Reading a nanobody interface against an AIG2-like protein

The target is a gamma-glutamylcyclotransferase AIG2-like domain-containing protein from Bacteroidota, and the sequence used here may be just one domain of it.

Target sequence: MESKYLFVYGSLLSGFKNPAYEYIARYFEFVGPATAPGTLYDLGDYPAATPDDATHQIVGELYKIRNEHQLSFAIAQLDDYEGVNPEQGETPNYKRALSNISYDHNDVSAWVYWFNHNISDKPIVASGDVLEYLKAKTENNQY

The site spans strand residues F30 to T35, Q57, V59, E61, Y63 and S102, loop residues Y103 to N106 and D129, and helical residues S14, Y21, L131, E132 and K135. The binder is a 113-residue nanobody, numbered sequentially along its chain rather than by an antibody scheme.

Starting nanobody: EVQLVESGGGVVQPGGSLRLSCVASRITVSKYVMAWYRQTPGNQRDWLATIYSSGSTRYADSVKGRFTVSRDNAKNTVYLQMNSLRPEDTALYYCRDVNNHYWGQGTLVTVSS

Modelled complex:
Amino acid sequence: MESKYLFVYGSLLSGFKNPAYEYIARYFEFVGPATAPGTLYDLGDYPAATPDDATHQIVGELYKIRNEHQLSFAIAQLDDYEGVNPEQGETPNYKRALSNISYDHNDVSAWVYWFNHNISDKPIVASGDVLEYLKAKTENNQY
Amino acid sequence: EVQLVESGGGVVQPGGSLRLSCVASRITVSKYVMAWYRQTPGNQRDWLATIYSSGSTRYADSVKGRFTVSRDNAKNTVYLQMNSLRPEDTALYYCRDVNNHYWGQGTLVTVSS
């Protein structure tokens, strides 16, 4: 199955200094803010999300490939970056899967990199919003 | 129940300016991703601008340099400053709480030549 759309929600969001975001911006056009069905967890050092609960939503950004002829190449490079194809005997940290993304009154099927380890015992970030999570952590640590 | 109420629309000449307001109730605008969209008849809503919970902003290419999104947390209000307006900016403008999928009812902007 294929899709020309990519949804990002973590360190790949605009406004982070991440080399992979420059790659995303090169090959993909920003469509708008959007949500995906999944649960965001607090791992202590960073947040991570899984697609394991339809009752929670992740807030992020929807992108569309600029040139459809480049889609397979662009996705393969992101797979390498996210570690989807690890060395023999290793479990990948992220898994790419299609998810139903809401970005207006319409839904689209988009690729998402989901965390690929069991973290159901970690605290839930109810907002599903990585930027709100980081803001809240900074405010709690100020005094 | 969340309410988003847009205002500030009206009729303006090409080259003119308008400032739209979106007053929120039952949510705190600074905690959520807030965005502006517009819609012409028979078309999907087009994303224009976003202000993230962090305060960072993003703009569609069609409005970059002409439109500015901002917020006033004390008034729980999101703004869209629209400058150098063109006839093709004529549309119904919506405010949205992206996290919770709430939309306002819209405010009409008409740019007549």
């Amino acid at each position: 199955m294929e899709s020309k759309y990519l949804f990002v929600y973590g360190s790949l969001l605009s406004g982070f200094k991440n080399p992979a975001y420059e790659y995303i911006a090169r090959y993909f056009e920003f469509v708008g803010p959007a949500t995906a069905p999944g649960t965001l967890y607090d791992l202590g050092d960073y947040p991570a999300a899984t697609p394991d609960d339809a009752t929670h939503q992740i807030v992020g950004e929807l992108y569309k490939i600029r040139n459809e002829h480049q889609l397979s190449f662009a996705i393969a490079q992101l797979d390498d970056y996210e570690g989807v194809n690890p060395e023999q005997g290793e479990t990948p940290n992220y898994k790419r899967a299609l998810s139903n993304i809401s970005y207006d009154h319409n839904d689209v099927s988009a690729w998402v990199y989901w965390f690929n380890h069991n973290i159901s015992d970690k605290p839930i970030v109810a907002s599903g919003d990585v930027l709100e999570y980081l803001k809240a952590k900074t405010e709690n640590n100020q005094y | 129940e969340v309410q988003l109420v847009e205002s500030g629309g009206g009729v303006v000449q090409p080259g003119g300016s308008l400032r739209l307001s979106c007053v929120a109730s039952r949510i705190t605008v600074s905690k959520y991703v807030m965005a502006w969209y517009r819609q012409t008849p028979g078309n999907q809503r087009d994303w224009l601008a976003t202000i993230y919970s962090s305060g960072s902003t993003r703009y569609a290419d069609s409005v970059k340099g002409r439109f500015t999104v901002s917020r006033d947390n004390a008034k729980n209000t999101v703004y869209l400053q629209m400058n150098s307006l063109r006839p093709e900016d004529t549309a119904l403008y919506y405010c949205r709480d992206v996290n919770n999928h709430y939309w306002g009812q819209g405010t009409l902007v008409t740019v007549s030549s």

All structures and outcomes here are computed, with each sequence change judged by how its predicted interface scores, and nothing is measured. Each round makes substitutions in the template, the best design up to that point.

What happens to the starting design with Y52I/N99Y? It scores far below the template. Originally, Y52 in CDR2 lies against target E61 and L131 and hydrogen bonds to E61, while N99 in CDR3 rests on target V59. The variant cannot be placed reliably. Isoleucine has no hydroxyl to offer E61, and tyrosine may be too bulky beside V59, but either substitution could be responsible.

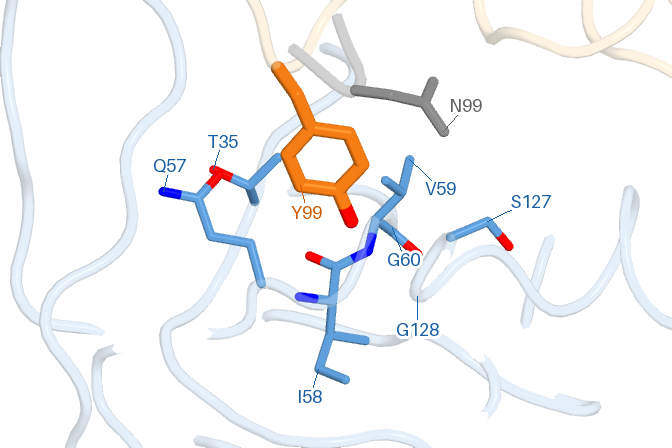
N99Y near target T35, Q57, V59 and S127, with the variant laid onto the earlier pose; close-ups show the old side chain in gray, the new one in orange and target residues in blue. In every panel, a dashed line is a polar contact in that particular model; the discussion ignores those that don't recur across predictions.

How does S54I, in CDR2, compare? It scores about level with the template, so serine stays. S54 only grazes target L131, whereas isoleucine lies against both L131 and K135. A hydrophobic side chain suits a leucine and the carbon stretch of a lysine, yet the added contact brings no clear gain.

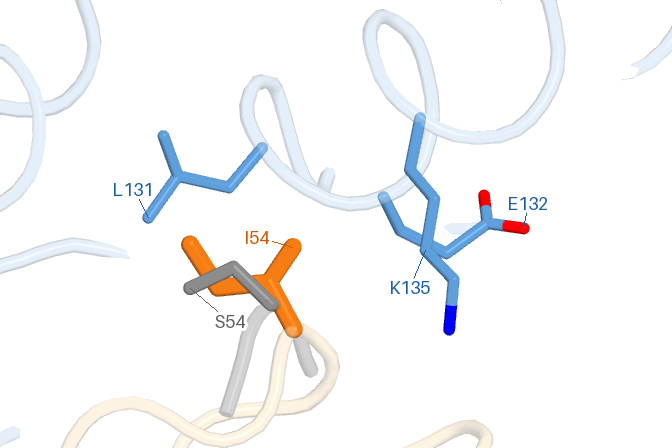
S54I beside target L131, E132 and K135.

What about the CDR2 pair S53V/R58S? This variant falls far below the template, and its position on the target becomes uncertain. S53 sits against target E132 and hydrogen bonds to its backbone. R58 touches target S14 and F30, hydrogen bonds to Y21 and Y63, and forms a salt bridge with E61. Valine lacks the hydroxyl, and serine lacks arginine's reach and charge, so both losses could matter.

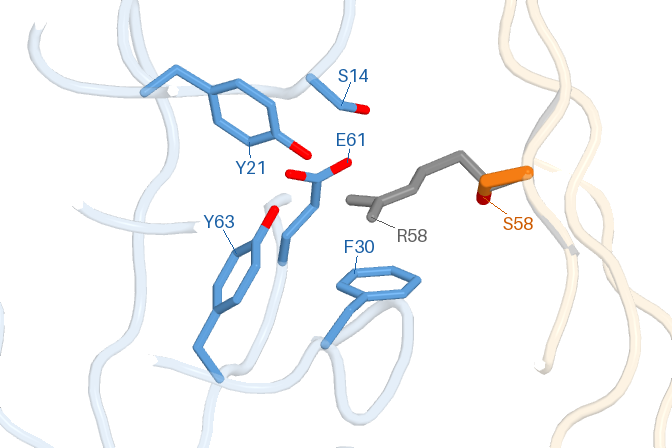
R58S, laid onto the earlier pose, with target S14, Y21, F30, E61 and Y63.

Where does N99R leave the design? It scores below the template. Asparagine's contact with target V59 gives way to a model with no dependable binding arrangement. A long, charged side chain may be hard to accommodate beside that small hydrophobic residue, though there are no trustworthy new contacts to confirm it.

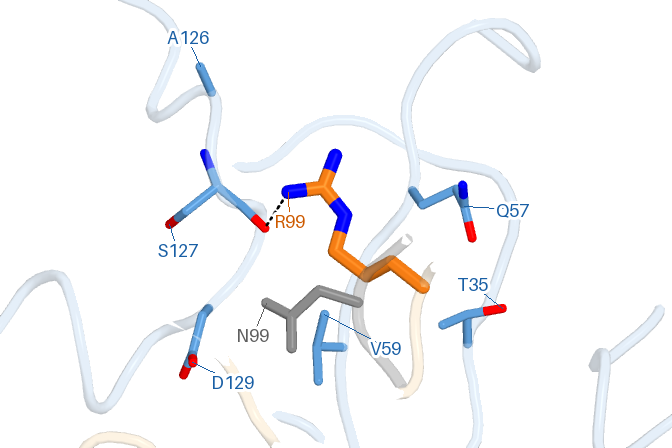
N99R among target T35, Q57, V59, S127 and D129.

And N99S, at the same position? The result scores above the template and replaces it. Where asparagine leaned on target V59, serine just brushes V59 and T35. Nearby, binder R96 trades its hydrogen bond to the backbone of target Y103 for contact with D104, and binder H101 loses its bond to target Q57. These contacts do not readily explain the gain; perhaps a smaller residue lets CDR3 settle more comfortably.

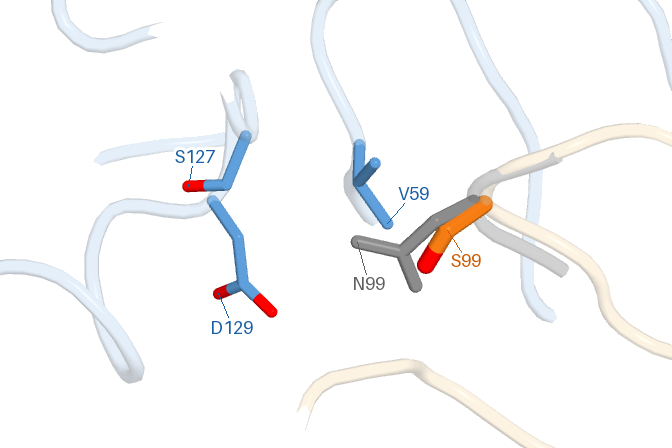
N99S with target V59, S127 and D129.

With S99 in place, what does S54R do? It scores far below the template. Serine makes only glancing contact with target L131, and with arginine there the prediction finds no convincing way to dock. Size alone seems an incomplete explanation, since the larger isoleucine was tolerated. Positive charge near target K135 is a plausible cause.

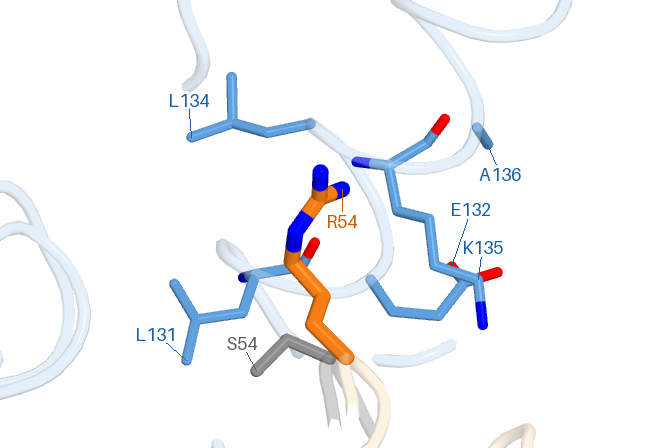
S54R, laid onto the earlier pose, near target L131, E132, L134 and K135.

How much does S53A change things? The design drops far below the template. In the current model, S53 still lies against target E132, but its hydrogen bond goes to D129. Alanine removes just the hydroxyl oxygen, and the placement of the nanobody becomes unreliable. So small a change suggests that this hydrogen bond helps hold CDR2 against the acidic patch.

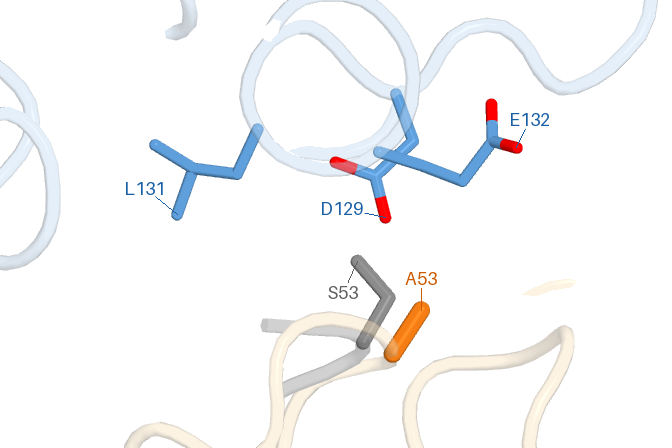
S53A next to target D129, L131 and E132.

What comes of S53H/S99G? Together they score far below the template, with no well-defined complex. Histidine can form hydrogen bonds, but its ring may not fit where serine meets target D129 and E132. Glycine gives up the light contact of S99 with target T35 and V59 and may loosen CDR3. This round cannot separate the two effects.

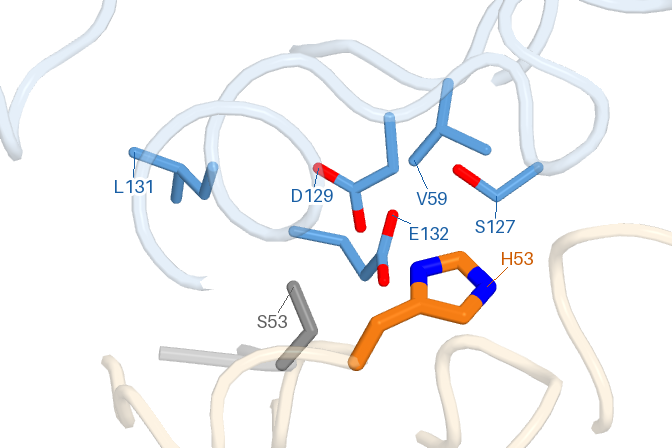
S53H with target V59, S127, D129, L131 and E132.

How does S53T/S99N fare? It comes in below the template. Threonine keeps serine's hydrogen bond to target D129 and its contact with E132, and adds a bond to the E132 backbone. The restored asparagine sits more fully on target V59 and bonds to the backbone of S127. More hydrogen bonds evidently need not mean a better design. Undoing N99S could account for the decline, so threonine's own effect remains unknown.

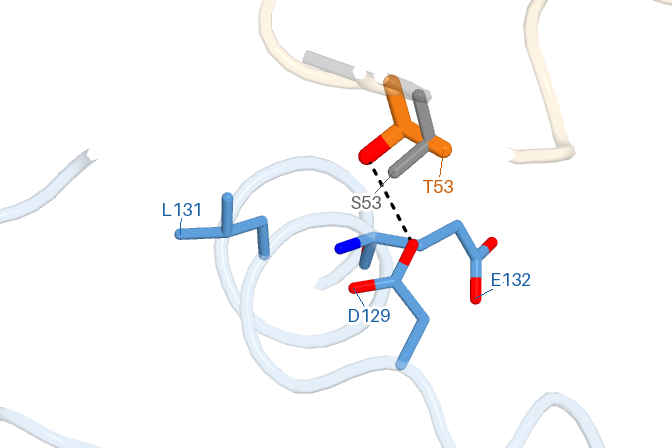
S53T beside target D129, L131 and E132.

What follows from R58I alone? The variant scores far below the template and has no credible docked arrangement. Isoleucine might suit target F30, but it cannot reproduce arginine's hydrogen bonds to Y21 and Y63 or its salt bridge with E61. With only one substitution made, the loss belongs to this position, and that polar network is the likely reason.

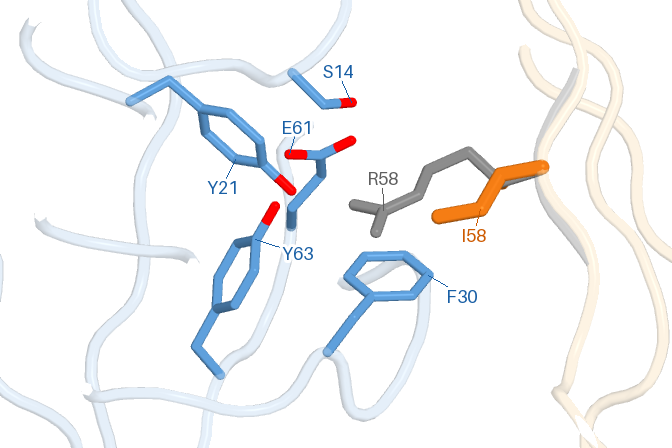
R58I, laid onto the earlier pose, with target S14, Y21, F30, E61 and Y63.

What is the effect of V33M, in CDR1? It puts the design far below the template. Binder V33 meets target V59, a compact pairing of two valines, and with methionine the complex is no longer predicted with confidence. Both side chains are hydrophobic, so the trouble is probably methionine's greater length or different shape.

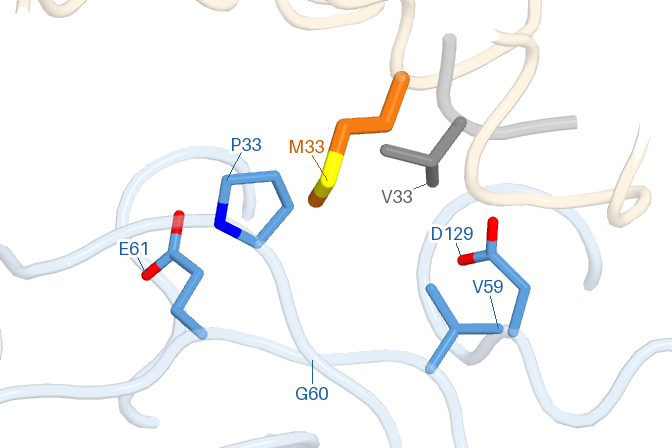
V33M among target P33, V59, G60, E61 and D129.

How does H101R, in CDR3, turn out? It scores above the template and is carried forward along with S99. Histidine touches target T35 and hydrogen bonds to it, while arginine lies along Q57 instead. Binder R96 also regains its bond to the backbone of target Y103 and gives up contact with D104. A long, flexible side chain may suit this polar surface, though the shift at R96 could contribute too.

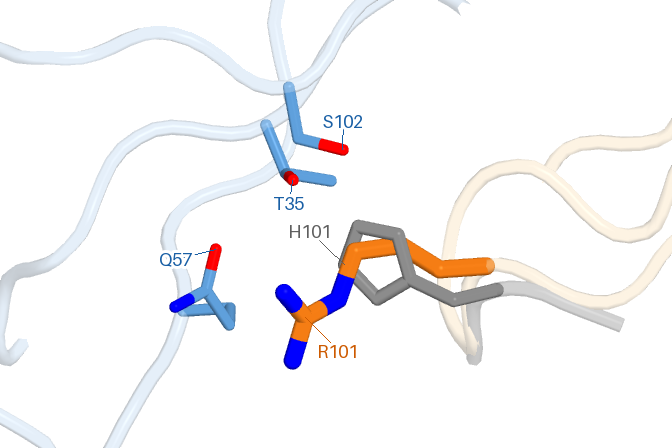
H101R with target T35, Q57 and S102.

What does Y32N/S54I bring? The pair scores above the template, and both substitutions are kept. Position 32, in CDR1, has no consistent target contact as either tyrosine or asparagine. At 54, isoleucine turns faint contact with target L131 and K135 into firmer packing. Binder Y37 gains a hydrogen bond to the backbone of target Y103, binder Y52 leaves L131, and binder R71 no longer sits close to the like-charged K135.

Easing that repulsion may help. However, S54I alone made no clear difference on an earlier template, and Y32N is untested alone, so neither can take the credit.

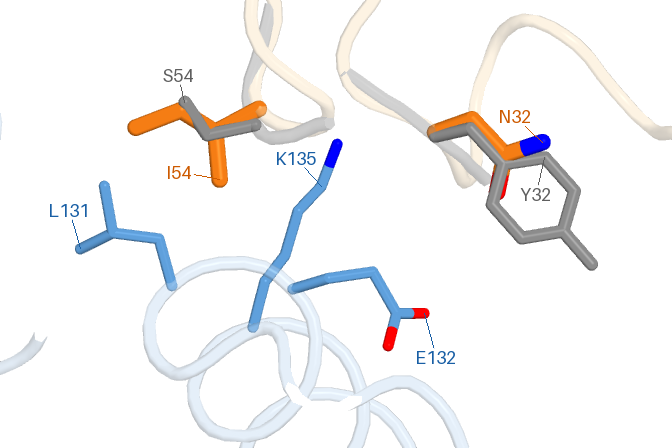
Y32N/S54I, with target L131, E132 and K135 drawn.

On this template, where does V33Q land? Far below it, and the nanobody has no reliable placement. Glutamine replaces the valine facing target V59 with a longer side chain ending in a polar amide. As with methionine, extra length may crowd the spot, and an amide is also a poor partner for a hydrophobic surface.

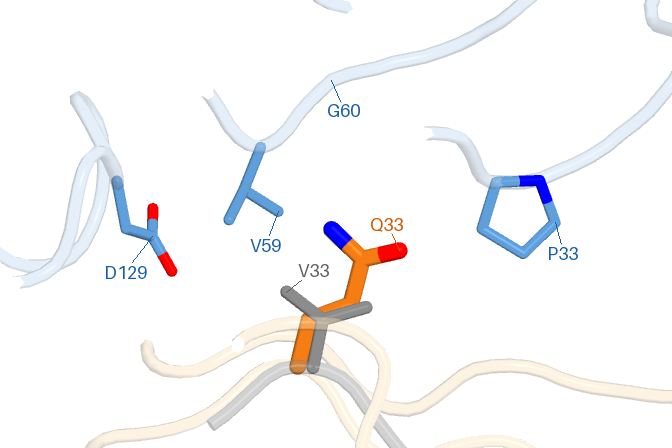
V33Q near target P33, V59, G60 and D129.

What does V33A do in the same spot? It too scores far below the template. Alanine hardly reaches target V59, where valine fitted closely. Binder R58 gains some packing against target S14, but binder R71 moves back near K135. Since two longer residues and a shorter one all fare poorly, this position seems to need valine's particular size and branched shape.

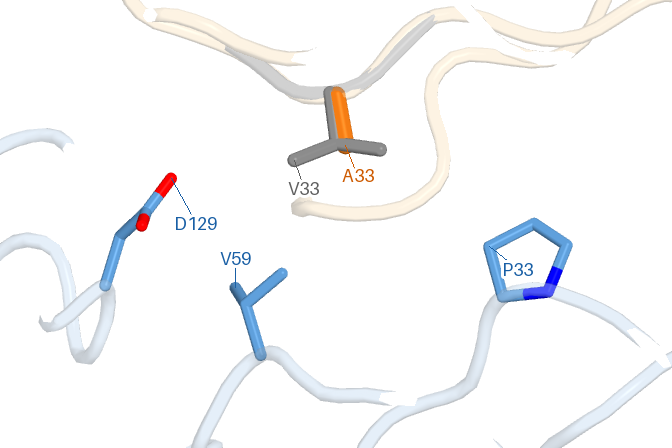
V33A with target P33, V59 and D129.

And how does R101V compare? The design scores far below the template, which stays unchanged. There, arginine stretches along target Q57 and S102, whereas valine only skims T35. Binder W103 loses contact with target H105, and again R58 packs against S14 while R71 approaches K135. Valine is probably too short and nonpolar for a surface that histidine and arginine can each engage.

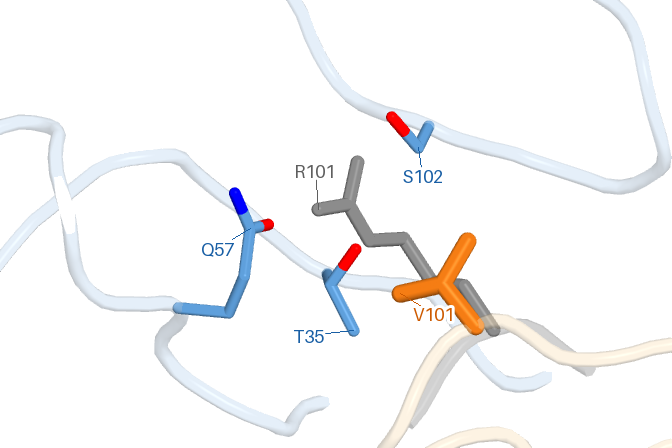
R101V beside target T35, Q57 and S102.

The best design overall carries Y32N/S54I/N99S/H101R. It scores far above the starting nanobody, and its interface is predicted with confidence.

Final nanobody: EVQLVESGGGVVQPGGSLRLSCVASRITVSKNVMAWYRQTPGNQRDWLATIYSIGSTRYADSVKGRFTVSRDNAKNTVYLQMNSLRPEDTALYYCRDVSNRYWGQGTLVTVSS

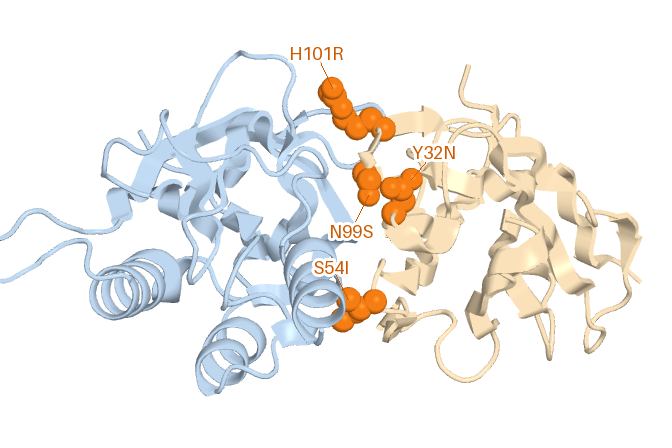
The whole final complex, with the target in pale blue, the binder in pale orange and side chains that differ from the start as orange spheres.

What, then, does this target want from a binder? The predictions most clearly favor keeping valine at 33 against target V59, serine at 53 with its hydroxyl toward D129, and arginine at 58 to pair with E61 and hydrogen bond to S14, Y21 and Y63. They also favor a small serine at 99 and a long, polar arginine at 101 along target Q57 and S102. Isoleucine suits position 54 beside target L131 and K135, though its gain appears only together with N32.

Other modelled contacts complete the interface without having been tested singly. Binder Y52 bonds to target E61, while W47, T50 and V98 cover the strand around target P33. Binder Y37, R45, R96 and W103 hold the target loop from Y103 to H105.

The predictions argue against resizing position 33, removing the hydroxyl at 53, or putting a short hydrophobic residue at 58 or 101. They also disfavor arginine at 99, and at 54, where its charge would sit near target K135.